Substitutions in an antibody Fv against a bacterial dioxygenase ferredoxin

The target is the ferredoxin subunit of 3-phenylpropionate/trans-cinnamate dioxygenase: MTDWIDTVAFDEIDDEDVVRFDHAGRTFAIYRVDDEVYASDGLCTHEHVHLCDGLVMGHVIECPKHNGRFDVRDGRPLGAPVCEKLRTYPARVEGGRVLIEI

The starting Fv has these heavy and light variable domains: VH: QVQLQQSGPELVRPGVSVKISCKGSGYNFTYYFMHWVKQSHAESLEWIGVISARIGITNYNQKFKDKATMTVDISSSTAYLELARLTSEDSAIYYCARSLTWRSRLDYWGQGTLVTVSS VL: DIVMTQTPKFLLVSAGDKVTITCKASQSVKKRLTWYQQKPGQSPKLLIYYANKRFTGVPDRFTGSGYGTDFTFTISTVQAEDLAVYFCQQTTEFPFTFGGGTKVEIK

Predicted structure:
């Protein structure tokens, strides 16, 4: 069984945006789109830059350095230069907090 | 306590450059973005741009692209704004302010740095 | 650039009055609209973000509302310490433009 961990306040994340969350030596990206929350590993698979420094447009996260794009719902790469899927994590809002299952 | 401490006032002649500093303390500097804002008078705020404190990537207001250069020094937790080839139109108070993301609100502001360009 | 038109430019009110300030964007900014307060001689201070969320420590008398292009900021019962210039800002699209400000004075 994996644990649900508390991350950030839901209201801290604006619509179509991303924030960084660090836990136990790992870094994560937490997204909000249309009042739904999503989570992935915090580093882009192509260049290992932080996705929290990128731009969210709709359900797409664009990496800040080489414009690699992923779908935040499932981590799927959306074309070159990225070809490797981001690992995603179940996320939900409970009591005004974003929880992720890792 | 989050604090953004800016460098002191600058009185300069036209045509020179000035470099303003903004030191962040009381928070993890590399988790936040730094914005710069120009205030020419009490009812005039202009957004200059934003820089990622972690990686130094910038987004500039096109109006200031040839005037302003934003940089960071992670080791000193300090952001910098350099203003080139100053004219009287550059006389203003310049603020640093931070945000959690590229497009979020400016939650804490520096005290401002007055730049006066004398003719 | 998204133009933020803020009205009125000036208000002279009595303590206890309701203050209403509007901010109109030239194109939709959805809910990425922020209100700042700047008291005389001070830096701007965050009051309301994401159109209607109060920042930590901001009194209940300050509220915001709106979506898209039309936004409203209200002080329900203005107090003497609310003398300031108020600014809106959009952060939907670079450059992140401000409104022209509203100076509120208390009789």
């Amino acid at each position: 069984m994996t644990d649900w961990i508390d991350t950030v306040a839901f209201d801290e994340i604006d619509d179509e945006d991303v924030v960084r969350f660090d836990h136990a030596g790992r870094t994560f990206a937490i997204y909000r789109v249309d009042d739904e929350v999503y989570a992935s590993d915090g580093l882009c698979t192509h260049e290992h830059v932080h996705l929290c420094d990128g731009l969210v447009m709709g359900h797409v996260i664009e990496c800040p350095k080489h414009n690699g794009r992923f779908d935040v719902r499932d981590g799927r790469p959306l074309g070159a230069p990225v070809c490797e899927k981001l690992r995603t994590y179940p996320a939900r809002v409970e009591g005004g907090r974003v929880l992720i299952e890792i | 306590q989050v604090q953004l401490q800016q460098s002191g006032p600058e009185l300069v002649r036209p045509g020179v450059s000035v470099k303003i500093s903004c030191k962040g303390s009381g928070y993890n500097f590399t988790y936040y973005f730094m914005h710069w804002v120009k205030q020419s008078h009490a009812e005039s705020l202009e957004w200059i741009g934003v820089i990622s404190a972690r990686i130094g990537i910038t987004n500039y207001n096109q109006k200031f692209k040839d005037k302003a250069t934003m940089t960071v020094d992670i080791s000193s937790s300090t952001a910098y704004l350099e203003l080139a080839r100053l004219t009287s139109e550059d006389s203003a108070i310049y603020y640093c302010a931070r945000s959690l993301t590229w497009r979020s609100r400016l939650d804490y502001w520096g005290q401002g740095t007055l730049v006066t360009v004398s003719s | 650039d998204i133009v933020m038109t803020q009205t009125p430019k000036f208000l002279l009110v009595s303590a206890g009055d309701k203050v209403t300030i509007t901010c109109k964007a030239s194109q939709s900014v959805k809910k990425r609209l922020t209100w700042y307060q700047q008291k005389p001689g001070q830096s701007p201070k965050l009051l309301i973000y994401y159109a209607n969320k109060r920042f930590t420590g901001v009194p209940d008398r300050f509220t915001g509302s709106g979506y898209g292009t039309d936004f409203t900021f209200t002080i329900s019962t203005v107090q003497a310490e609310d003398l300031a210039v108020y600014f809106c800002q959009q952060t939907t699209e670079f450059p992140f433009t401000f409104g022209g400000g509203t100076k509120v004075e208390i009789k």

The site includes an acidic stretch of the target (D11, E12 and D14 to D17), strand residues V18 to R20, D22 and R32, and a region formed by H50, C52 to V56, P64 and K65. Antibody residues are marked heavy or light and are numbered sequentially along each chain. Every structure and every effect on binding described here comes from computation, with nothing measured at the bench. Each round is compared with the parent sequence, the best design up to that point.

Round 1. Light F96->L, in CDR-L3, is predicted to bind far better and becomes the parent sequence. The starting Fv cannot be placed reliably on the target, so there are no earlier contacts to compare. The new leucine makes no consistent contact either, which leaves the gain unexplained, though the smaller side chain may help neighboring loops settle.

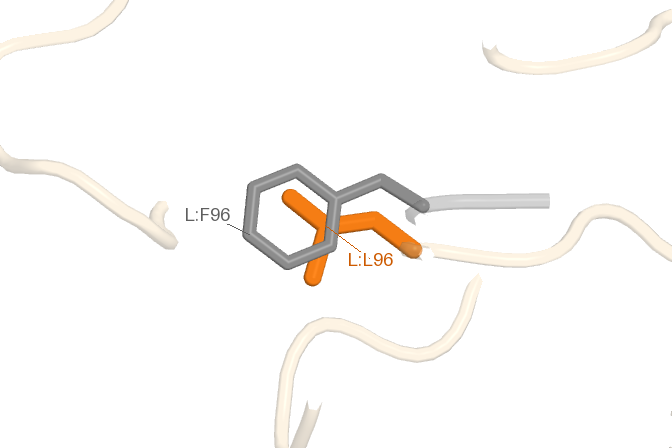
Light F96->L has no target residue near enough to draw; in close-ups the old side chain is gray, the new one orange and target residues blue. Throughout, dashed lines are the polar contacts of just the one model drawn; a bond that most other predictions lack is treated as absent in the text.

Round 2. Heavy Y31->Q, in CDR-H1, is predicted to impair binding, so tyrosine stays. Tyrosine hydrogen-bonds to target D22, whereas glutamine only grazes target R20. A salt bridge between light K30 and target D15 also disappears. Glutamine can donate hydrogen bonds too, but the rigid ring probably positions its donor better.

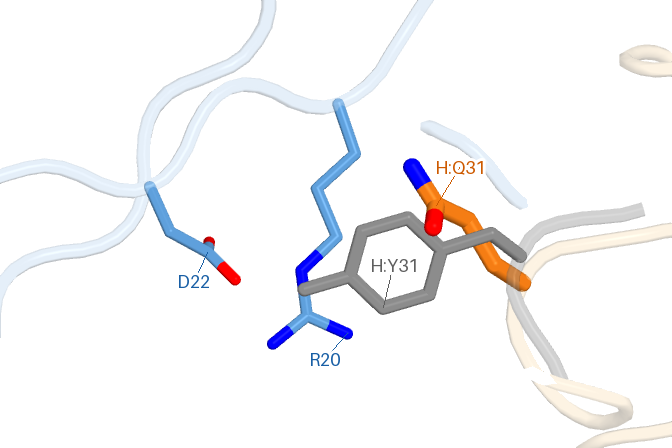
Heavy Y31->Q is shown with target R20 and D22.

Round 3. The combination heavy I57->E / heavy S104->T / light K31->Q is computed to be favorable, and all three substitutions are carried forward. In CDR-H2, heavy position 57 shifts its packing from target P64 to K65, whose charge complements glutamate. In CDR-H3, serine only brushes target D14 and D17, while threonine hydrogen-bonds to D14. Light position 31, in CDR-L1, has no stable contact before or after. Elsewhere, heavy I55 gains packing against target K65, and light R32 loses packing against target D17. This round alone cannot divide the credit.

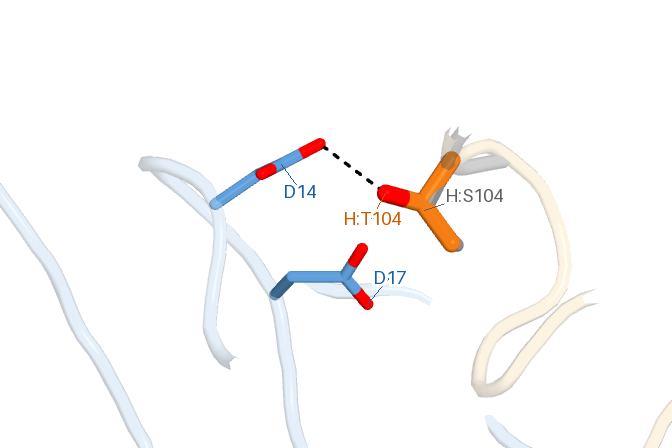
Heavy S104->T is shown with target D14 and D17.

Round 4. Heavy E57->P is computed to be about neutral, and the parent sequence stands. Proline rests against target D53 and P64 instead of K65. Heavy Y31, heavy F33 and light R32 gain packing against target D22, D53 and D17, respectively, while heavy I55 loses it against target D53 and K65. These changes may cancel, and the negative charge at heavy position 57 appears dispensable.

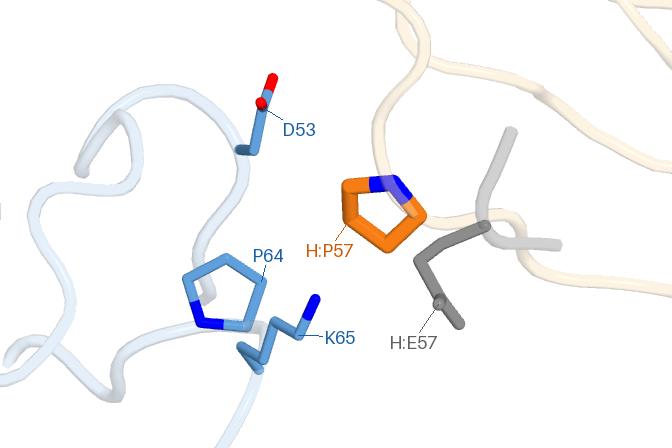
Heavy E57->P is shown with target D53, P64 and K65.

Round 5. Heavy A53->P is predicted to improve binding and joins the parent sequence. Neither residue makes a lasting contact with the target, so contacts do not account for the result. Proline restricts the backbone and may hold CDR-H2 in a shape that suits the site.

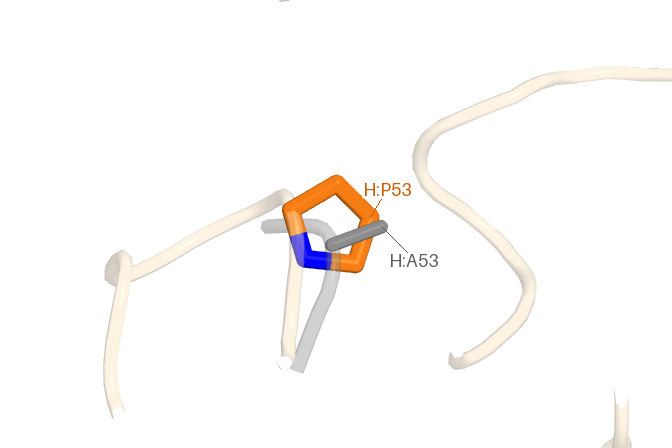
Heavy A53->P is shown with no target residue close enough to draw.

Round 6. With heavy R54->L, in CDR-H2, the Fv is predicted to bind far worse, and arginine is retained. Arginine lies against target H50 and D53 and forms a salt bridge with D53, despite sitting near the like charge of target R20. Leucine keeps only the H50 contact. Heavy E57 also loses its packing against target K65, although heavy Y31 gains a hydrogen bond to the target D22 backbone. The salt bridge seems to outweigh any nearby repulsion.

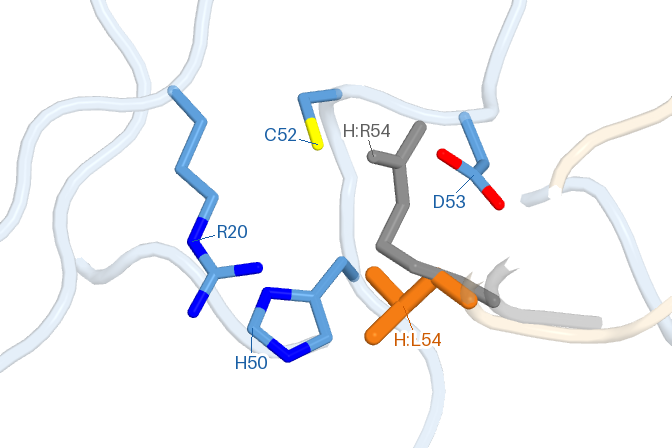
Heavy R54->L is shown with target R20, H50, C52 and D53.

Round 7. Heavy T101->K, in CDR-H3, is computed to be strongly unfavorable and is dropped. Threonine sits against target D17 and hydrogen-bonds to it, whereas the lysine variant yields no dependable model of the complex. A positive charge might seem suited to an aspartate, but lysine is probably too long for this spot.

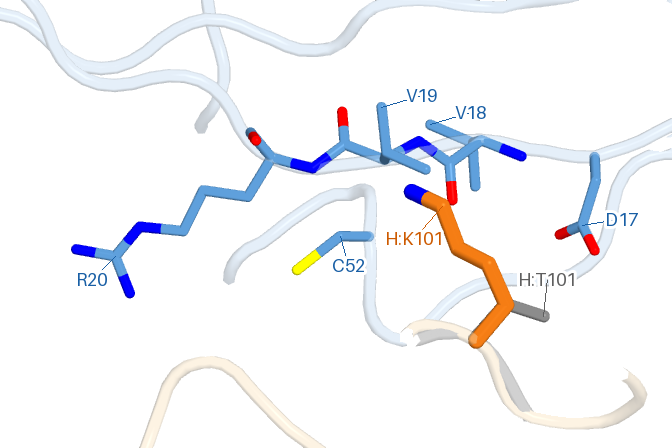
Heavy T101->K is overlaid on the parent's pose, with target D17, V18, V19, R20 and C52.

Round 8. Heavy R105->L, also in CDR-H3, is predicted to impair binding severely and is not kept. Arginine forms a salt bridge with target D14, lies against E12 and hydrogen-bonds to the D11 backbone. With leucine, the Fv's placement becomes uncertain, plausibly because a hydrocarbon side chain supplies neither the charge nor the hydrogen bond.

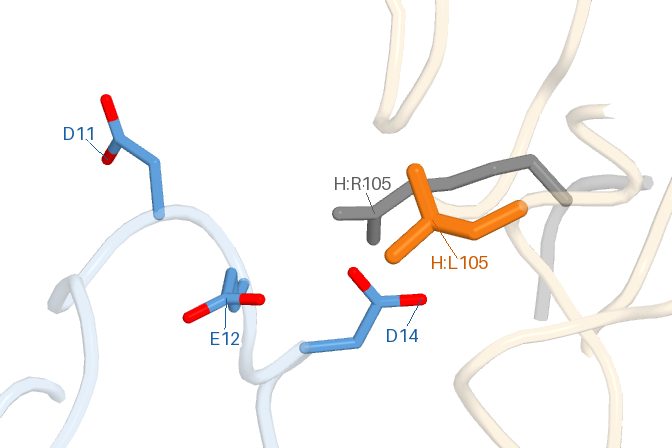
Heavy R105->L is overlaid on the parent's pose, with target D11, E12 and D14.

Round 9. Light Y50->F, in CDR-L2, is predicted to bind much worse, leaving the parent sequence unchanged. Both rings press against target D14 and R32, but tyrosine's hydrogen bond to the target D15 backbone gives way to simple packing. Heavy I55 and light K53 lose packing against target P64 and D11, respectively, while heavy R105 gains a hydrogen bond to the target E12 backbone. The hydroxyl appears to be an important anchor.

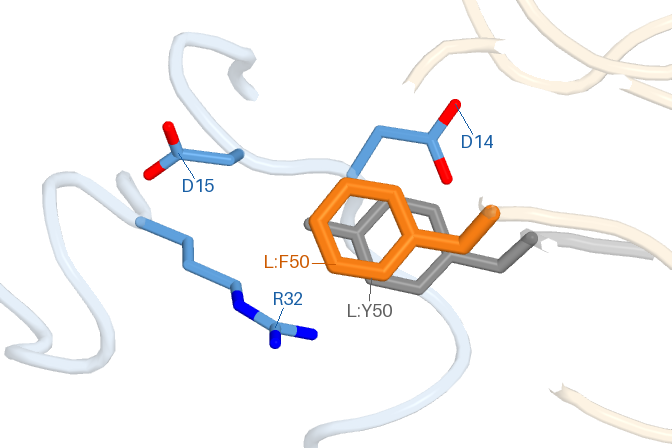
Light Y50->F is shown with target D14, D15 and R32.

Round 10. Light R32->H, in CDR-L1, is computed to be highly unfavorable and is discarded. Arginine packs against target D14, forms salt bridges with D14 and D17, and hydrogen-bonds to the backbone of D15 and E16. Histidine, shorter and mostly uncharged, retains only the packing. A new hydrogen bond from heavy R105 to the target E12 backbone evidently does not compensate.

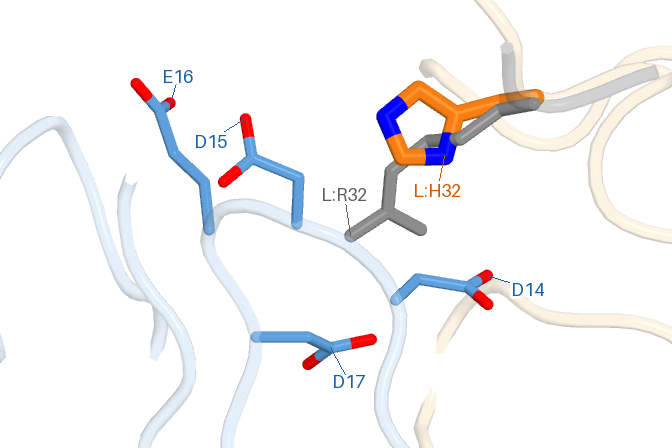
Light R32->H is shown with target D14, D15, E16 and D17.

Round 11. Heavy R103->Q, in CDR-H3, is predicted to impair binding greatly, so arginine remains. Its hydrogen bond to the target E16 backbone is replaced by glancing contacts with target D14, D17 and L55. Heavy W102 and E57 lose packing against target L55 and K65, respectively, although heavy Y31 and R105 gain hydrogen bonds to the target backbone. Arginine may both steady the loop and complement the surrounding acids.

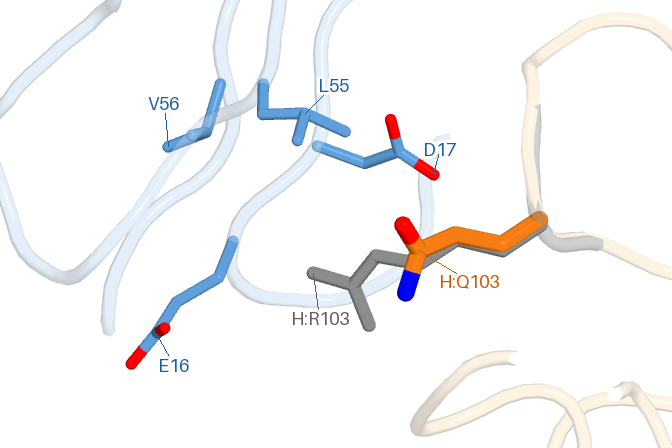
Heavy R103->Q is shown with target E16, D17, L55 and V56.

Round 12. The light R32->Y variant is predicted to bind far worse and is set aside. Arginine's network along target D14 to D17 gives way to a complex too uncertain to interpret. Together with round 10, this suggests that a polar ring cannot replace the charge and flexible reach of arginine.

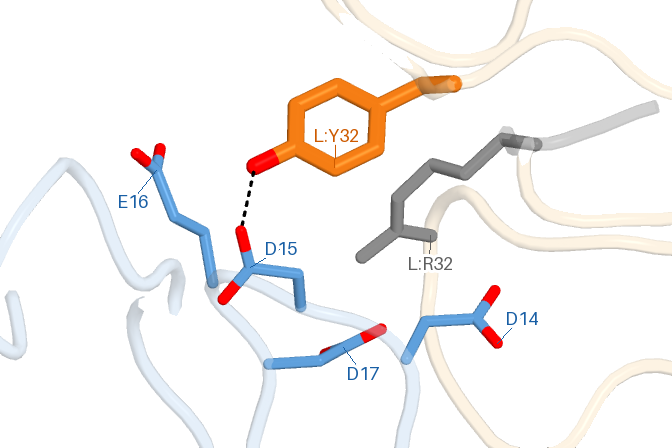
Light R32->Y is overlaid on the parent's pose, with target D14, D15, E16 and D17.

Round 13. Heavy T104->S, which reverses one substitution from round 3, is computed to be unfavorable, and threonine is kept. The hydrogen bond to target D14 fades to a marginal contact, and heavy R105 loses its bond to the target D11 backbone. This isolates a contribution from threonine, whose extra methyl group probably helps orient the hydroxyl.

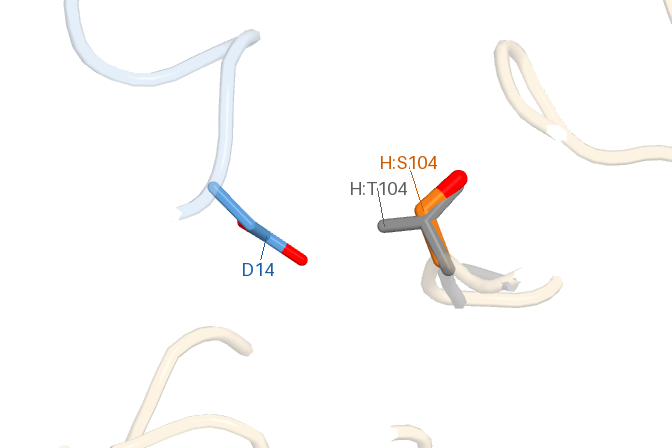
Heavy T104->S is shown with target D14.

Round 14. Light K53->V, in CDR-L2, is predicted to impair binding and is not adopted. Lysine lies against target D11, which valine scarcely reaches. Heavy R105 gains a hydrogen bond to the target E12 backbone, and light Y50 gains packing against target D15, but lysine's length and perhaps its charge seem to matter more.

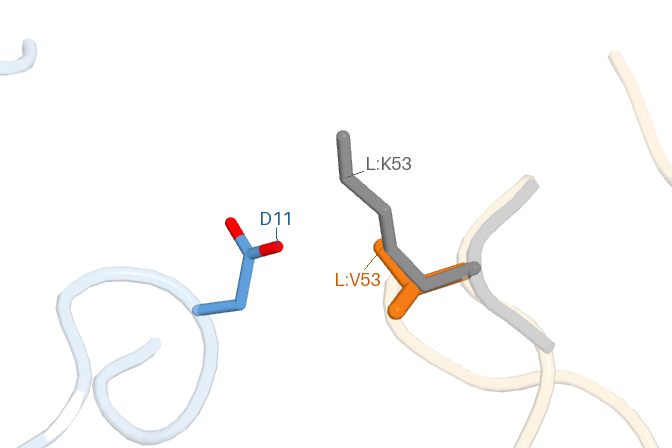
Light K53->V is shown with target D11.

Round 15. Heavy R105->A is computed to be very unfavorable, and the parent sequence holds. Alanine cannot reproduce arginine's contacts with target D11, E12 and D14, and no reliable binding orientation emerges. Since leucine fares similarly, the likely cause is the loss of arginine's interactions rather than the bulk of its replacement.

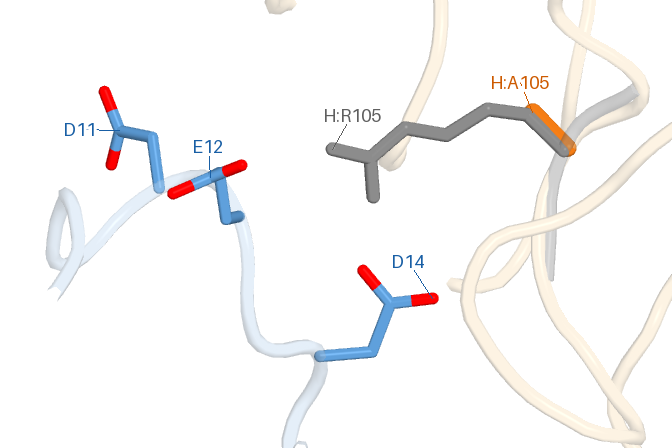
Heavy R105->A is overlaid on the parent's pose, with target D11, E12 and D14.

The best design is the one from round 5, carrying heavy A53->P / I57->E / S104->T and light K31->Q / F96->L. It has a confidently modelled interface and is predicted to bind far better than the starting Fv.

Its sequence is: VH: QVQLQQSGPELVRPGVSVKISCKGSGYNFTYYFMHWVKQSHAESLEWIGVISPRIGETNYNQKFKDKATMTVDISSSTAYLELARLTSEDSAIYYCARSLTWRTRLDYWGQGTLVTVSS VL: DIVMTQTPKFLLVSAGDKVTITCKASQSVKQRLTWYQQKPGQSPKLLIYYANKRFTGVPDRFTGSGYGTDFTFTISTVQAEDLAVYFCQQTTEFPLTFGGGTKVEIK

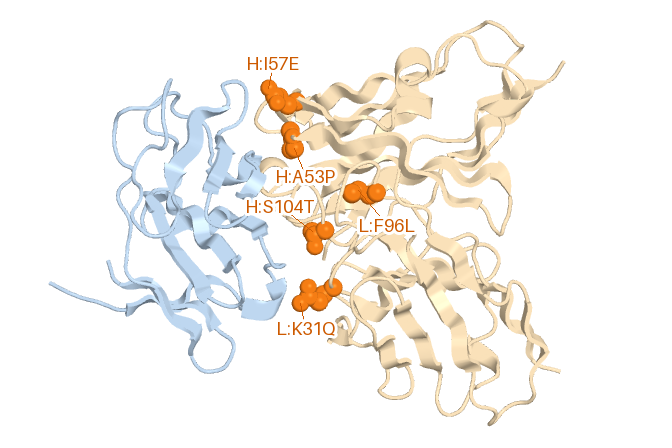
The final complex shows the target in pale blue and the Fv in pale orange, with side chains that differ from the start as orange spheres.

The predictions favor long, positively charged side chains facing this target's acids. Arginines at light 32, heavy 103 and heavy 105 engage the stretch from target D11 to D17, supported by light K53, while heavy R54 pairs with target D53. Well-placed hydroxyls also matter: tyrosines at light 50 and heavy 31 reach the target D15 backbone and D22, and threonines at heavy 101 and 104 reach target D17 and D14. Heavy F33, I55, L100 and W102 supply packing around target V19, D53, L55 and P64, though none is varied here.

Away from direct contact, the predictions favor leucine at light 96 and proline at heavy 53. At the interface, heavy 57 accepts either glutamate or proline. The changes to avoid are replacing the contacting arginines or light K53 with neutral residues, removing or loosening the bonded hydroxyls, and putting lysine at heavy 101 simply because an acid is nearby.